Researcher: The target is a CDI immunity protein domain-containing protein from Paenibacillus: MFENINFYPGLVKYNEYKIDSSTILHGDNDDLQEDMFFVRYPNNYALDVGWYLGTQSFLIFIVRNLNWDEPVLRKECFTYSELEANVIQLSDWLKQLNKDFL

The starting design is a 92-residue minibinder: QPRPFTAEEIAEILALADRLYAEAPGDPVKRQYLKFVRNFLEDMKPGEDDPEEVVERLRGKRGPNGNASLQSDADLEALLALIERFAARRAQ

Backbone model:
Amino acid sequence: MFENINFYPGLVKYNEYKIDSSTILHGDNDDLQEDMFFVRYPNNYALDVGWYLGTQSFLIFIVRNLNWDEPVLRKECFTYSELEANVIQLSDWLKQLNKDFL
Amino acid sequence: QPRPFTAEEIAEILALADRLYAEAPGDPVKRQYLKFVRNFLEDMKPGEDDPEEVVERLRGKRGPNGNASLQSDADLEALLALIERFAARRAQ
């Protein structure tokens, strides 16, 4: 996912699923998982993307110090295009927060 | 570096997760979480995962992610306690 986005200085830890705007976003699609994409940043922020059956949507989390109980940000996206647009915007913000590591 | 858990520890965790999965046929949200646990532990590679990150990610993903009913689930708490116990061994 997001192969056209540069996450530096973030380190992509997890990107095991190949989906795009043509992917069917419901039913028994094994490519839709809670652990789809994960990036760690030097300032201990992380970007976490997954699909959740309980919301039937993508959720984007930004967490600090691996604290999913109190995320910095939670965004819900209902399409791949919405997801990609939000990830672009959030990756730019995370890069700015990490400018001292550039 | 070695994997964060031994093959025996992974087998014990997955045996419990699979049992809980079989016992929850009417709870698709709980089943998705247990499938996530299975896939995550099976896909771990030697030297790639920090045991603490594994525990925190598995614990956090029960919660405010549309899975709120899972935070009070005693079976899932027992599963996570088992995982946390094995992760603590790795730190020693």

How does it sit?

Modeller: Every structure and binding effect here is computed, not measured. The binder's helix 2 lies against target loop residues Asp30, Glu34, Asp35 and Leu53. Helix 3 reaches target strand residues Phe38, Arg40, Asp48 and Tyr52, and the following loop touches target Phe61 and Glu34.

Researcher: The first step swaps binder Lys61 to Glu in helix 3. The lysine salt-bridges target Asp48 and hydrogen-bonds to target Tyr52 and the Glu34 backbone. Is binding preserved?

Modeller: No, it's predicted to fall, so the start remains our baseline. No reliable pose emerges, but a carboxylate would probably repel target Asp48.

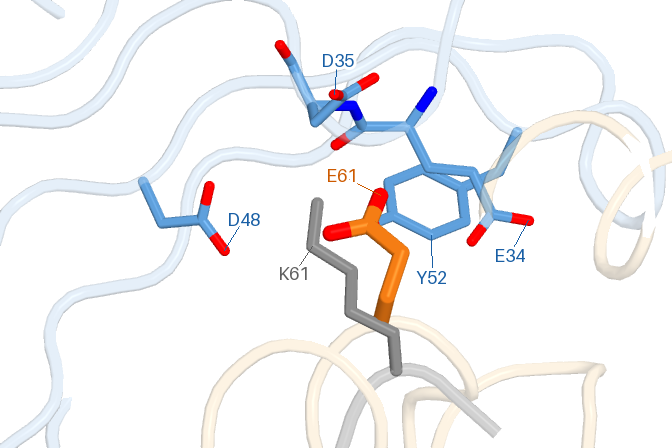
Lys61 to Glu overlaid on the earlier pose, with the old side chain gray, the new orange, and target Glu34, Asp48 and Tyr52 blue. These views use one predicted model apiece and draw its polar contacts as dashes; only those that persist from model to model count as bonds in the text.

Researcher: Binder Gln32, in helix 2, rests against target Glu34 and Leu53 and hydrogen-bonds to the target backbone at Trp51 and Leu53. How would you classify Gln32 to Ile?

Modeller: Predicted binding decreases, and the placement is uncertain. Isoleucine's side chain cannot hydrogen-bond, which may be why.

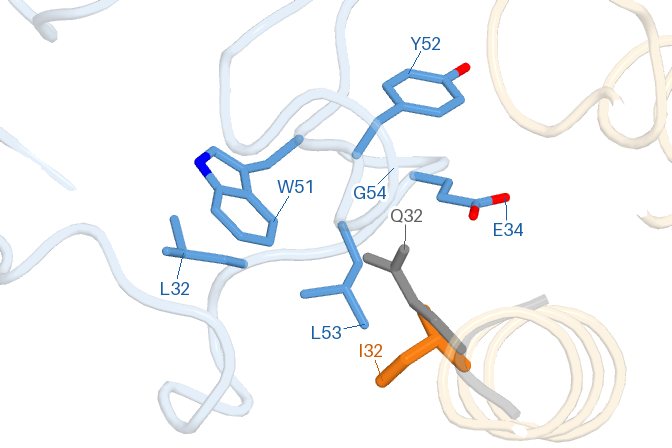
Gln32 to Ile, with target Glu34, Trp51 and Leu53.

Researcher: What is expected from Gln32 to Leu, against the same target backbone?

Modeller: Likely impaired binding relative to the baseline, with no clear pose. A differently branched hydrocarbon apparently cannot replace the amide either.

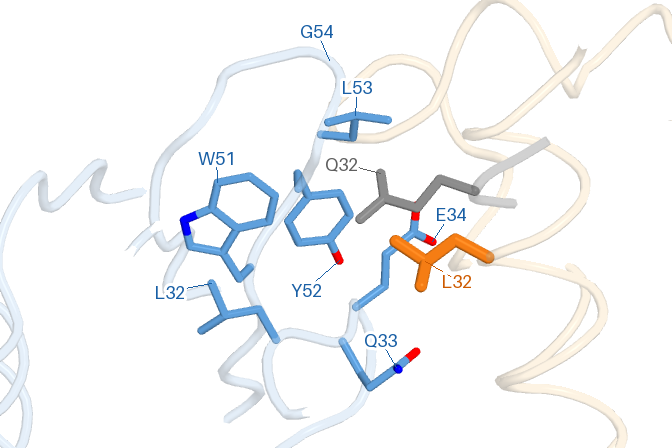
Gln32 to Leu, with target Glu34, Trp51 and Leu53.

Researcher: Binder Phe40, in helix 2, leans on target Tyr14. Does Phe40 to Thr favour binding or disfavour it?

Modeller: Favours it in the prediction, so Thr40 joins the baseline. Threonine makes no lasting target contact, so the contacts don't explain the gain.

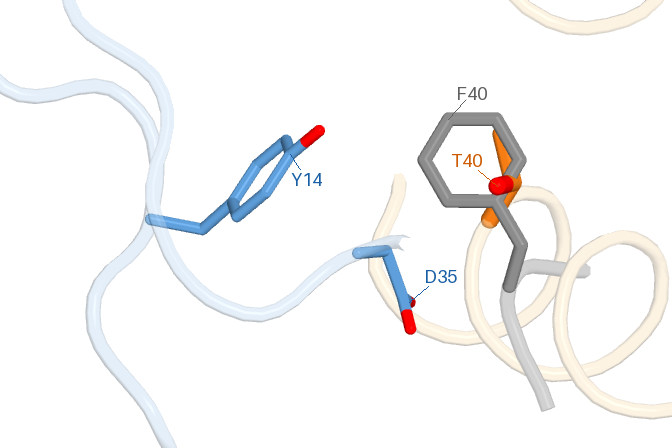
Phe40 to Thr, with target Tyr14 and Asp35.

Researcher: Binder Gln32 now also bonds to the backbone of target Leu32. Is binding preserved with Gln32 to Asp?

Modeller: No, predicted binding drops sharply, without a dependable pose. Aspartate is shorter, cannot donate hydrogen bonds, and may repel target Glu34.

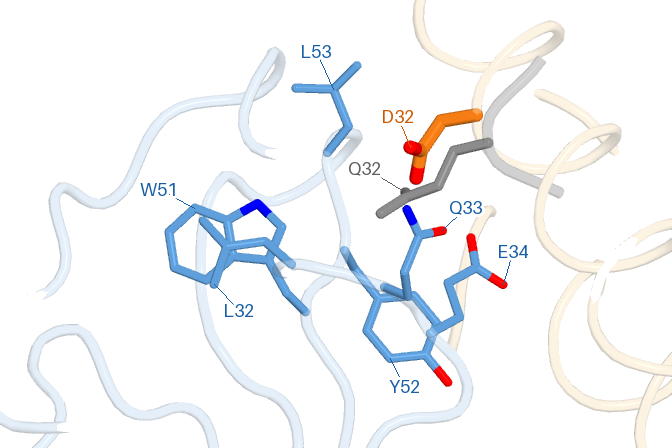
Gln32 to Asp, with target Leu32, Glu34, Trp51 and Leu53.

Researcher: Binder Asn39, in helix 2, hydrogen-bonds to target Tyr17. Does Asn39 to Ile increase binding, decrease it or leave it unchanged?

Modeller: A large decrease is predicted. The binder's placement is unresolved, but a nonpolar side chain presumably forfeits that bond.

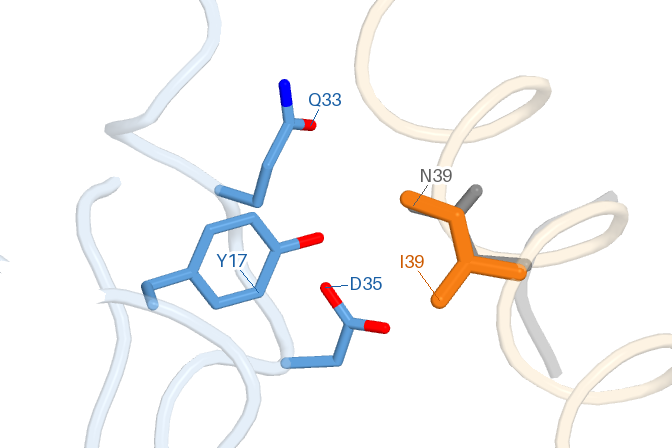
Asn39 to Ile, with target Tyr17, Gln33 and Asp35.

Researcher: What is the outlook for Gln32 to Val, replacing the binder's backbone-binding amide?

Modeller: Likely much weaker binding than the baseline, with no trustworthy pose. Valine seems to lack both the reach and the polarity needed.

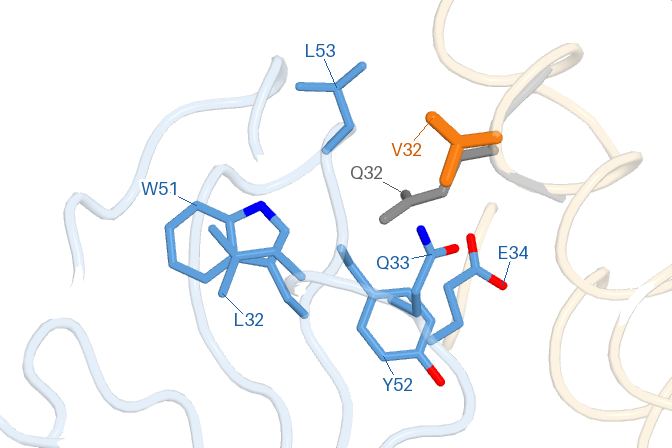
Gln32 to Val, with target Leu32, Trp51 and Leu53.

Researcher: Binder Glu56, in helix 3, only grazes target Leu66 and Trp68. Is Glu56 to Ala favourable or unfavourable?

Modeller: Favourable, as modelled, and it is carried forward. Alanine settles against target Leu66, while binder Pro28 gains contact with target Leu53. A methyl group probably suits the hydrophobic patch better than a charge.

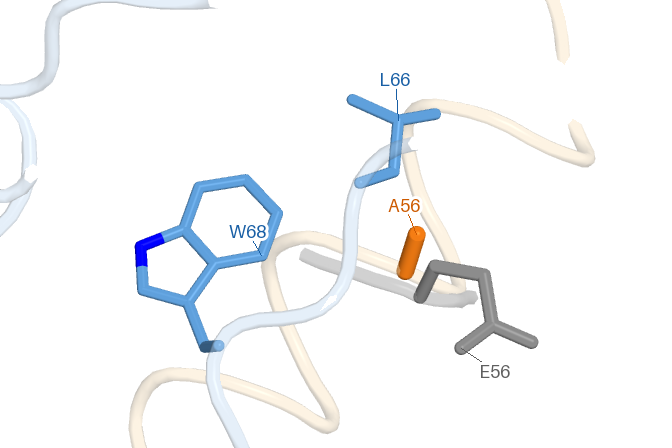
Glu56 to Ala, with target Leu66 and Trp68.

Researcher: Is binding preserved with Pro28 to Leu, at that helix 2 contact with target Leu53?

Modeller: No, it's predicted to weaken. Though larger, leucine only brushes target Leu53, suggesting the compact ring fits better.

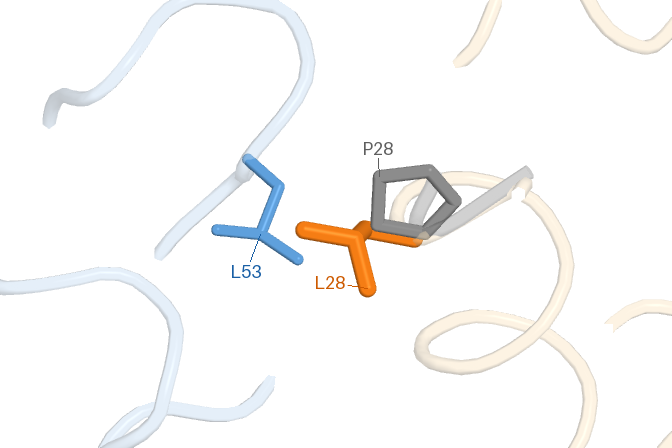
Pro28 to Leu, with target Leu53.

Researcher: Binder Pro64, in the loop after helix 3, hardly reaches target Asp69. How would you classify Pro64 to Ala?

Modeller: Predicted binding increases greatly, making this the baseline. Alanine meets target Tyr52, binder Lys61 gains target Trp68, and the backbone of binder Gly63 hydrogen-bonds to target Arg74. Binder Ala56, Arg57 and Asn65 lose their packing against target Leu66, Phe38 and Phe61, respectively. Removing proline's constraint may let the loop reseat.

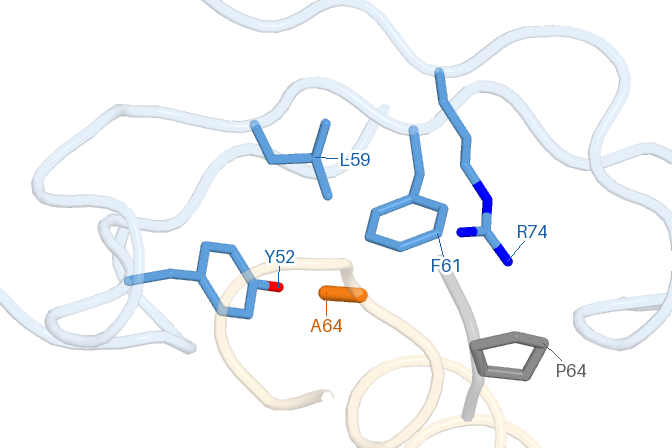
Pro64 to Ala, with the old binder overlaid on the new pose beside target Tyr52, Phe61 and Arg74.

Researcher: Binder Gly60, in helix 3, skims target Phe61 and Trp68. What is expected from Gly60 to Gln?

Modeller: Likely severely impaired binding. Glutamine contacts target Phe61, Trp68 and Pro71, and other contacts appear, but the hydrogen bonds to target Tyr17 and Arg74 vanish. Its bulk may shift the binder.

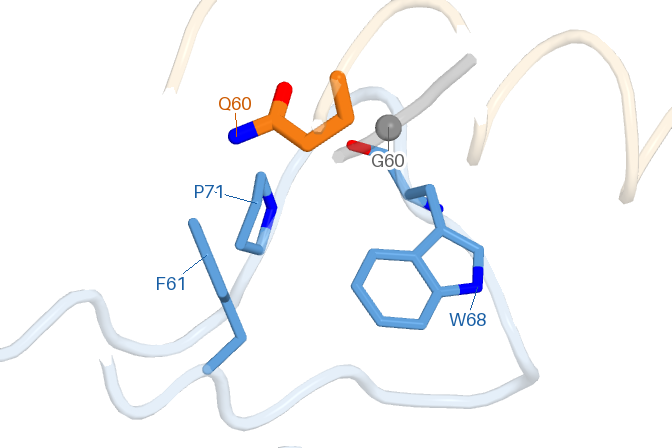
Gly60 to Gln, with target Phe61, Trp68 and Pro71.

Researcher: Binder Gly63 ends helix 3 with that backbone bond to target Arg74. Does Gly63 to Arg favour binding or disfavour it?

Modeller: Disfavours it, by prediction. Arginine salt-bridges target Asp69, but despite some new packing, the bonds to target Arg74 and Tyr17 go, as does binder Ala64's contact with target Tyr52. The bridge seems not to repay the rearrangement.

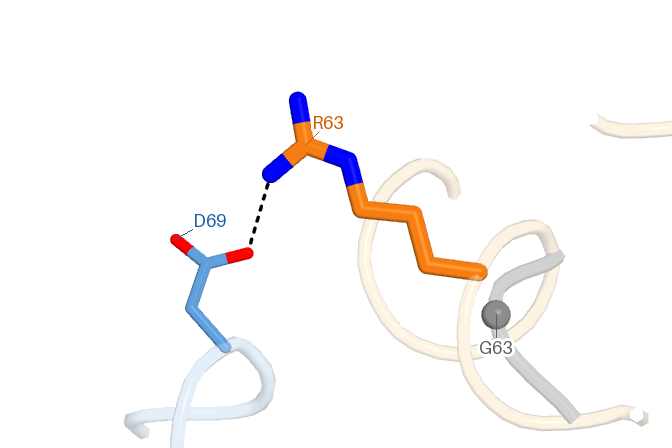
Gly63 to Arg, with target Asp69.

Researcher: Binder Lys61 now lies against target Glu34, Tyr52 and Trp68, keeping its salt bridge and backbone bond. Is binding preserved with Lys61 to Arg?

Modeller: No, it's predicted to be greatly reduced. Arginine keeps both polar links and adds a hydrogen bond to target Tyr14, but no longer packs against target Tyr52 and Trp68. The bond to target Arg74 also goes. Shape apparently matters here as well as charge.

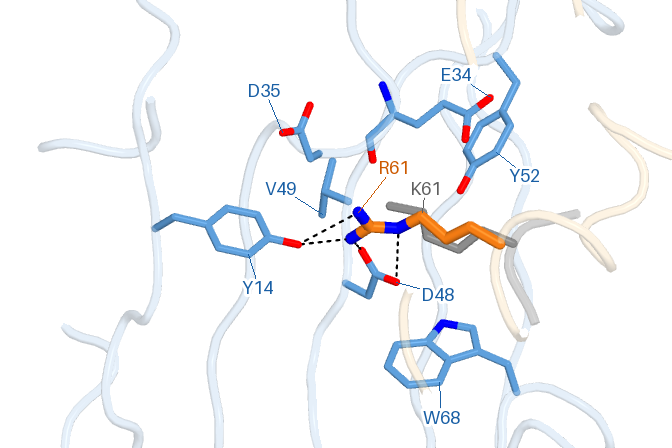
Lys61 to Arg, with target Tyr14, Glu34, Asp48, Tyr52 and Trp68.

Researcher: Binder Val29, in helix 2, touches target Leu53. How would you classify Val29 to Ile?

Modeller: Computed binding decreases. Isoleucine keeps target Leu53 and adds target Gly54, so contacts alone don't account for it.

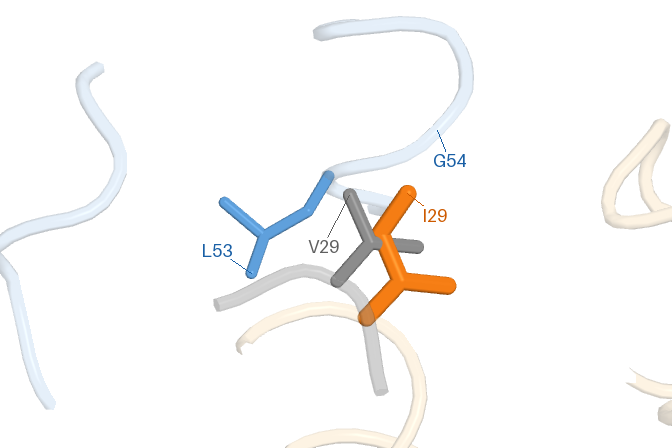
Val29 to Ile, with target Leu53 and Gly54.

Researcher: What is expected from Ala64 to Val, where the binder's loop meets target Tyr52?

Modeller: Likely comparable binding, so the baseline keeps alanine. Valine adds contacts with target Phe61 and Trp68, while the bond to target Arg74 disappears; these may cancel.

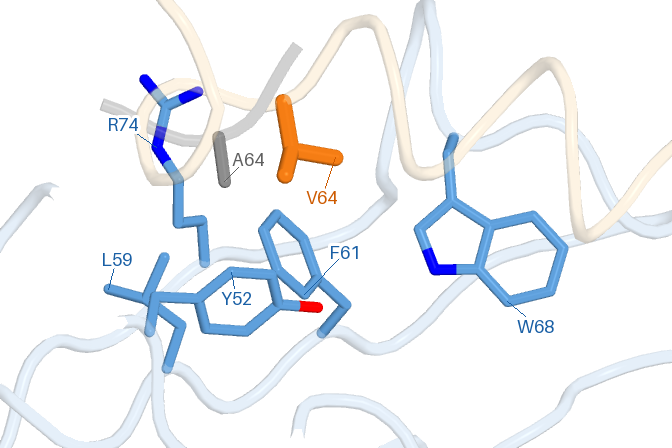
Ala64 to Val, with target Tyr52, Phe61, Trp68 and Arg74.

Researcher: Does Lys61 to Asn, at the salt bridge with target Asp48, favour binding or disfavour it?

Modeller: Strongly disfavours it in the prediction, leaving no settled pose. Short, neutral asparagine probably replaces neither the bridge nor lysine's packing against the aromatic rings.

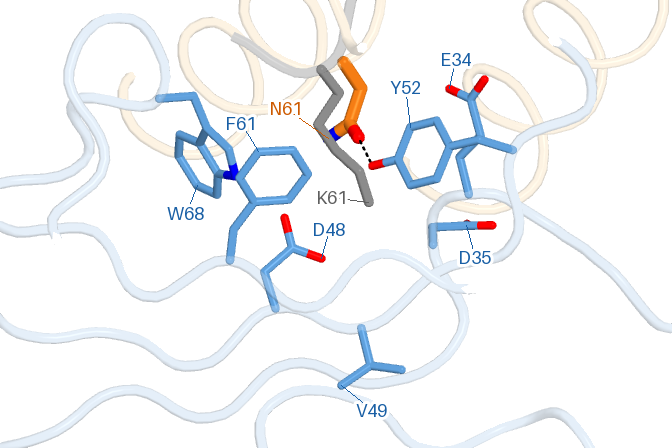
Lys61 to Asn, with target Glu34, Asp48, Tyr52 and Trp68.

Researcher: Is binding preserved with Val29 to Leu, again beside target Leu53?

Modeller: No, a steep drop is predicted. Leucine still touches target Leu53, and binder Asn65 replaces Ala64 against target Tyr52, but the hydrogen bonds to target Leu32 and Arg74 are lost. Both larger residues fare worse than valine, suggesting limited room.

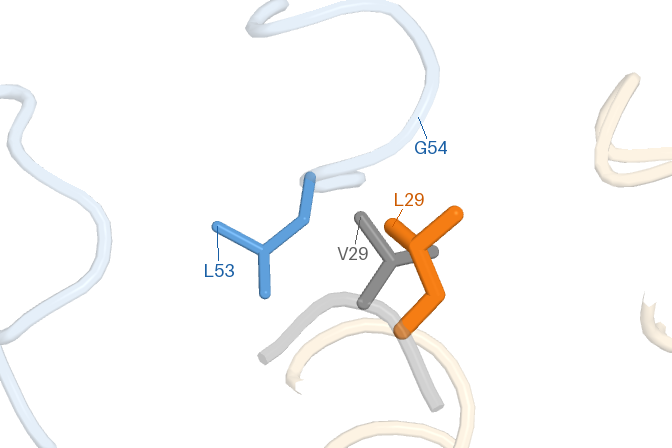
Val29 to Leu, with target Leu53 and Gly54.

Researcher: Which design is best overall?

Modeller: The one combining Phe40 to Thr, Glu56 to Ala and Pro64 to Ala. Its interface is confidently modelled, and its predicted binding is far better than the start's. Its sequence is: QPRPFTAEEIAEILALADRLYAEAPGDPVKRQYLKFVRNTLEDMKPGEDDPEEVVARLRGKRGANGNASLQSDADLEALLALIERFAARRAQ

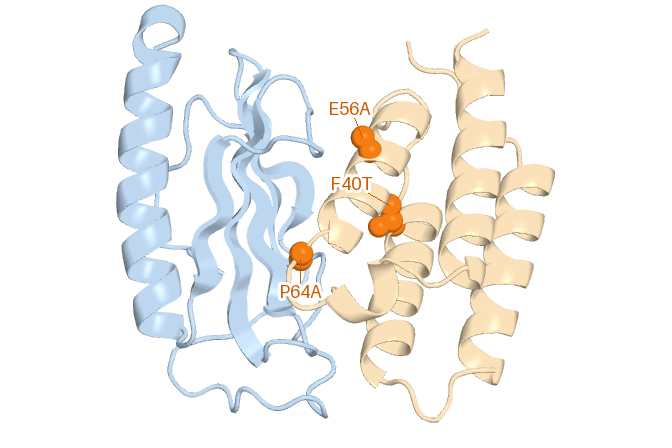
The final complex, target pale blue and binder pale orange, with side chains that differ from the start as orange spheres.

Researcher: What does this target want from a binder?

Modeller: The predictions favour two anchors: Gln32, whose amide bonds to the target backbone, and Lys61, which pairs with target Asp48 while lying against aromatic rings. Binder Asn39 supplies a polar partner for target Tyr17. Binder Lys35 and Glu53 salt-bridge target Asp30 and Arg40, though no swap tests them.

Around these, the predictions favour compact binder residues: Pro28 and Val29 against target Leu53, threonine at 40, alanine at 56, glycine at 60 and 63, and alanine or valine instead of proline at 64. They argue against replacing the anchors, even with the same charge, and against bulk that adds local contacts at the expense of hydrogen bonds elsewhere.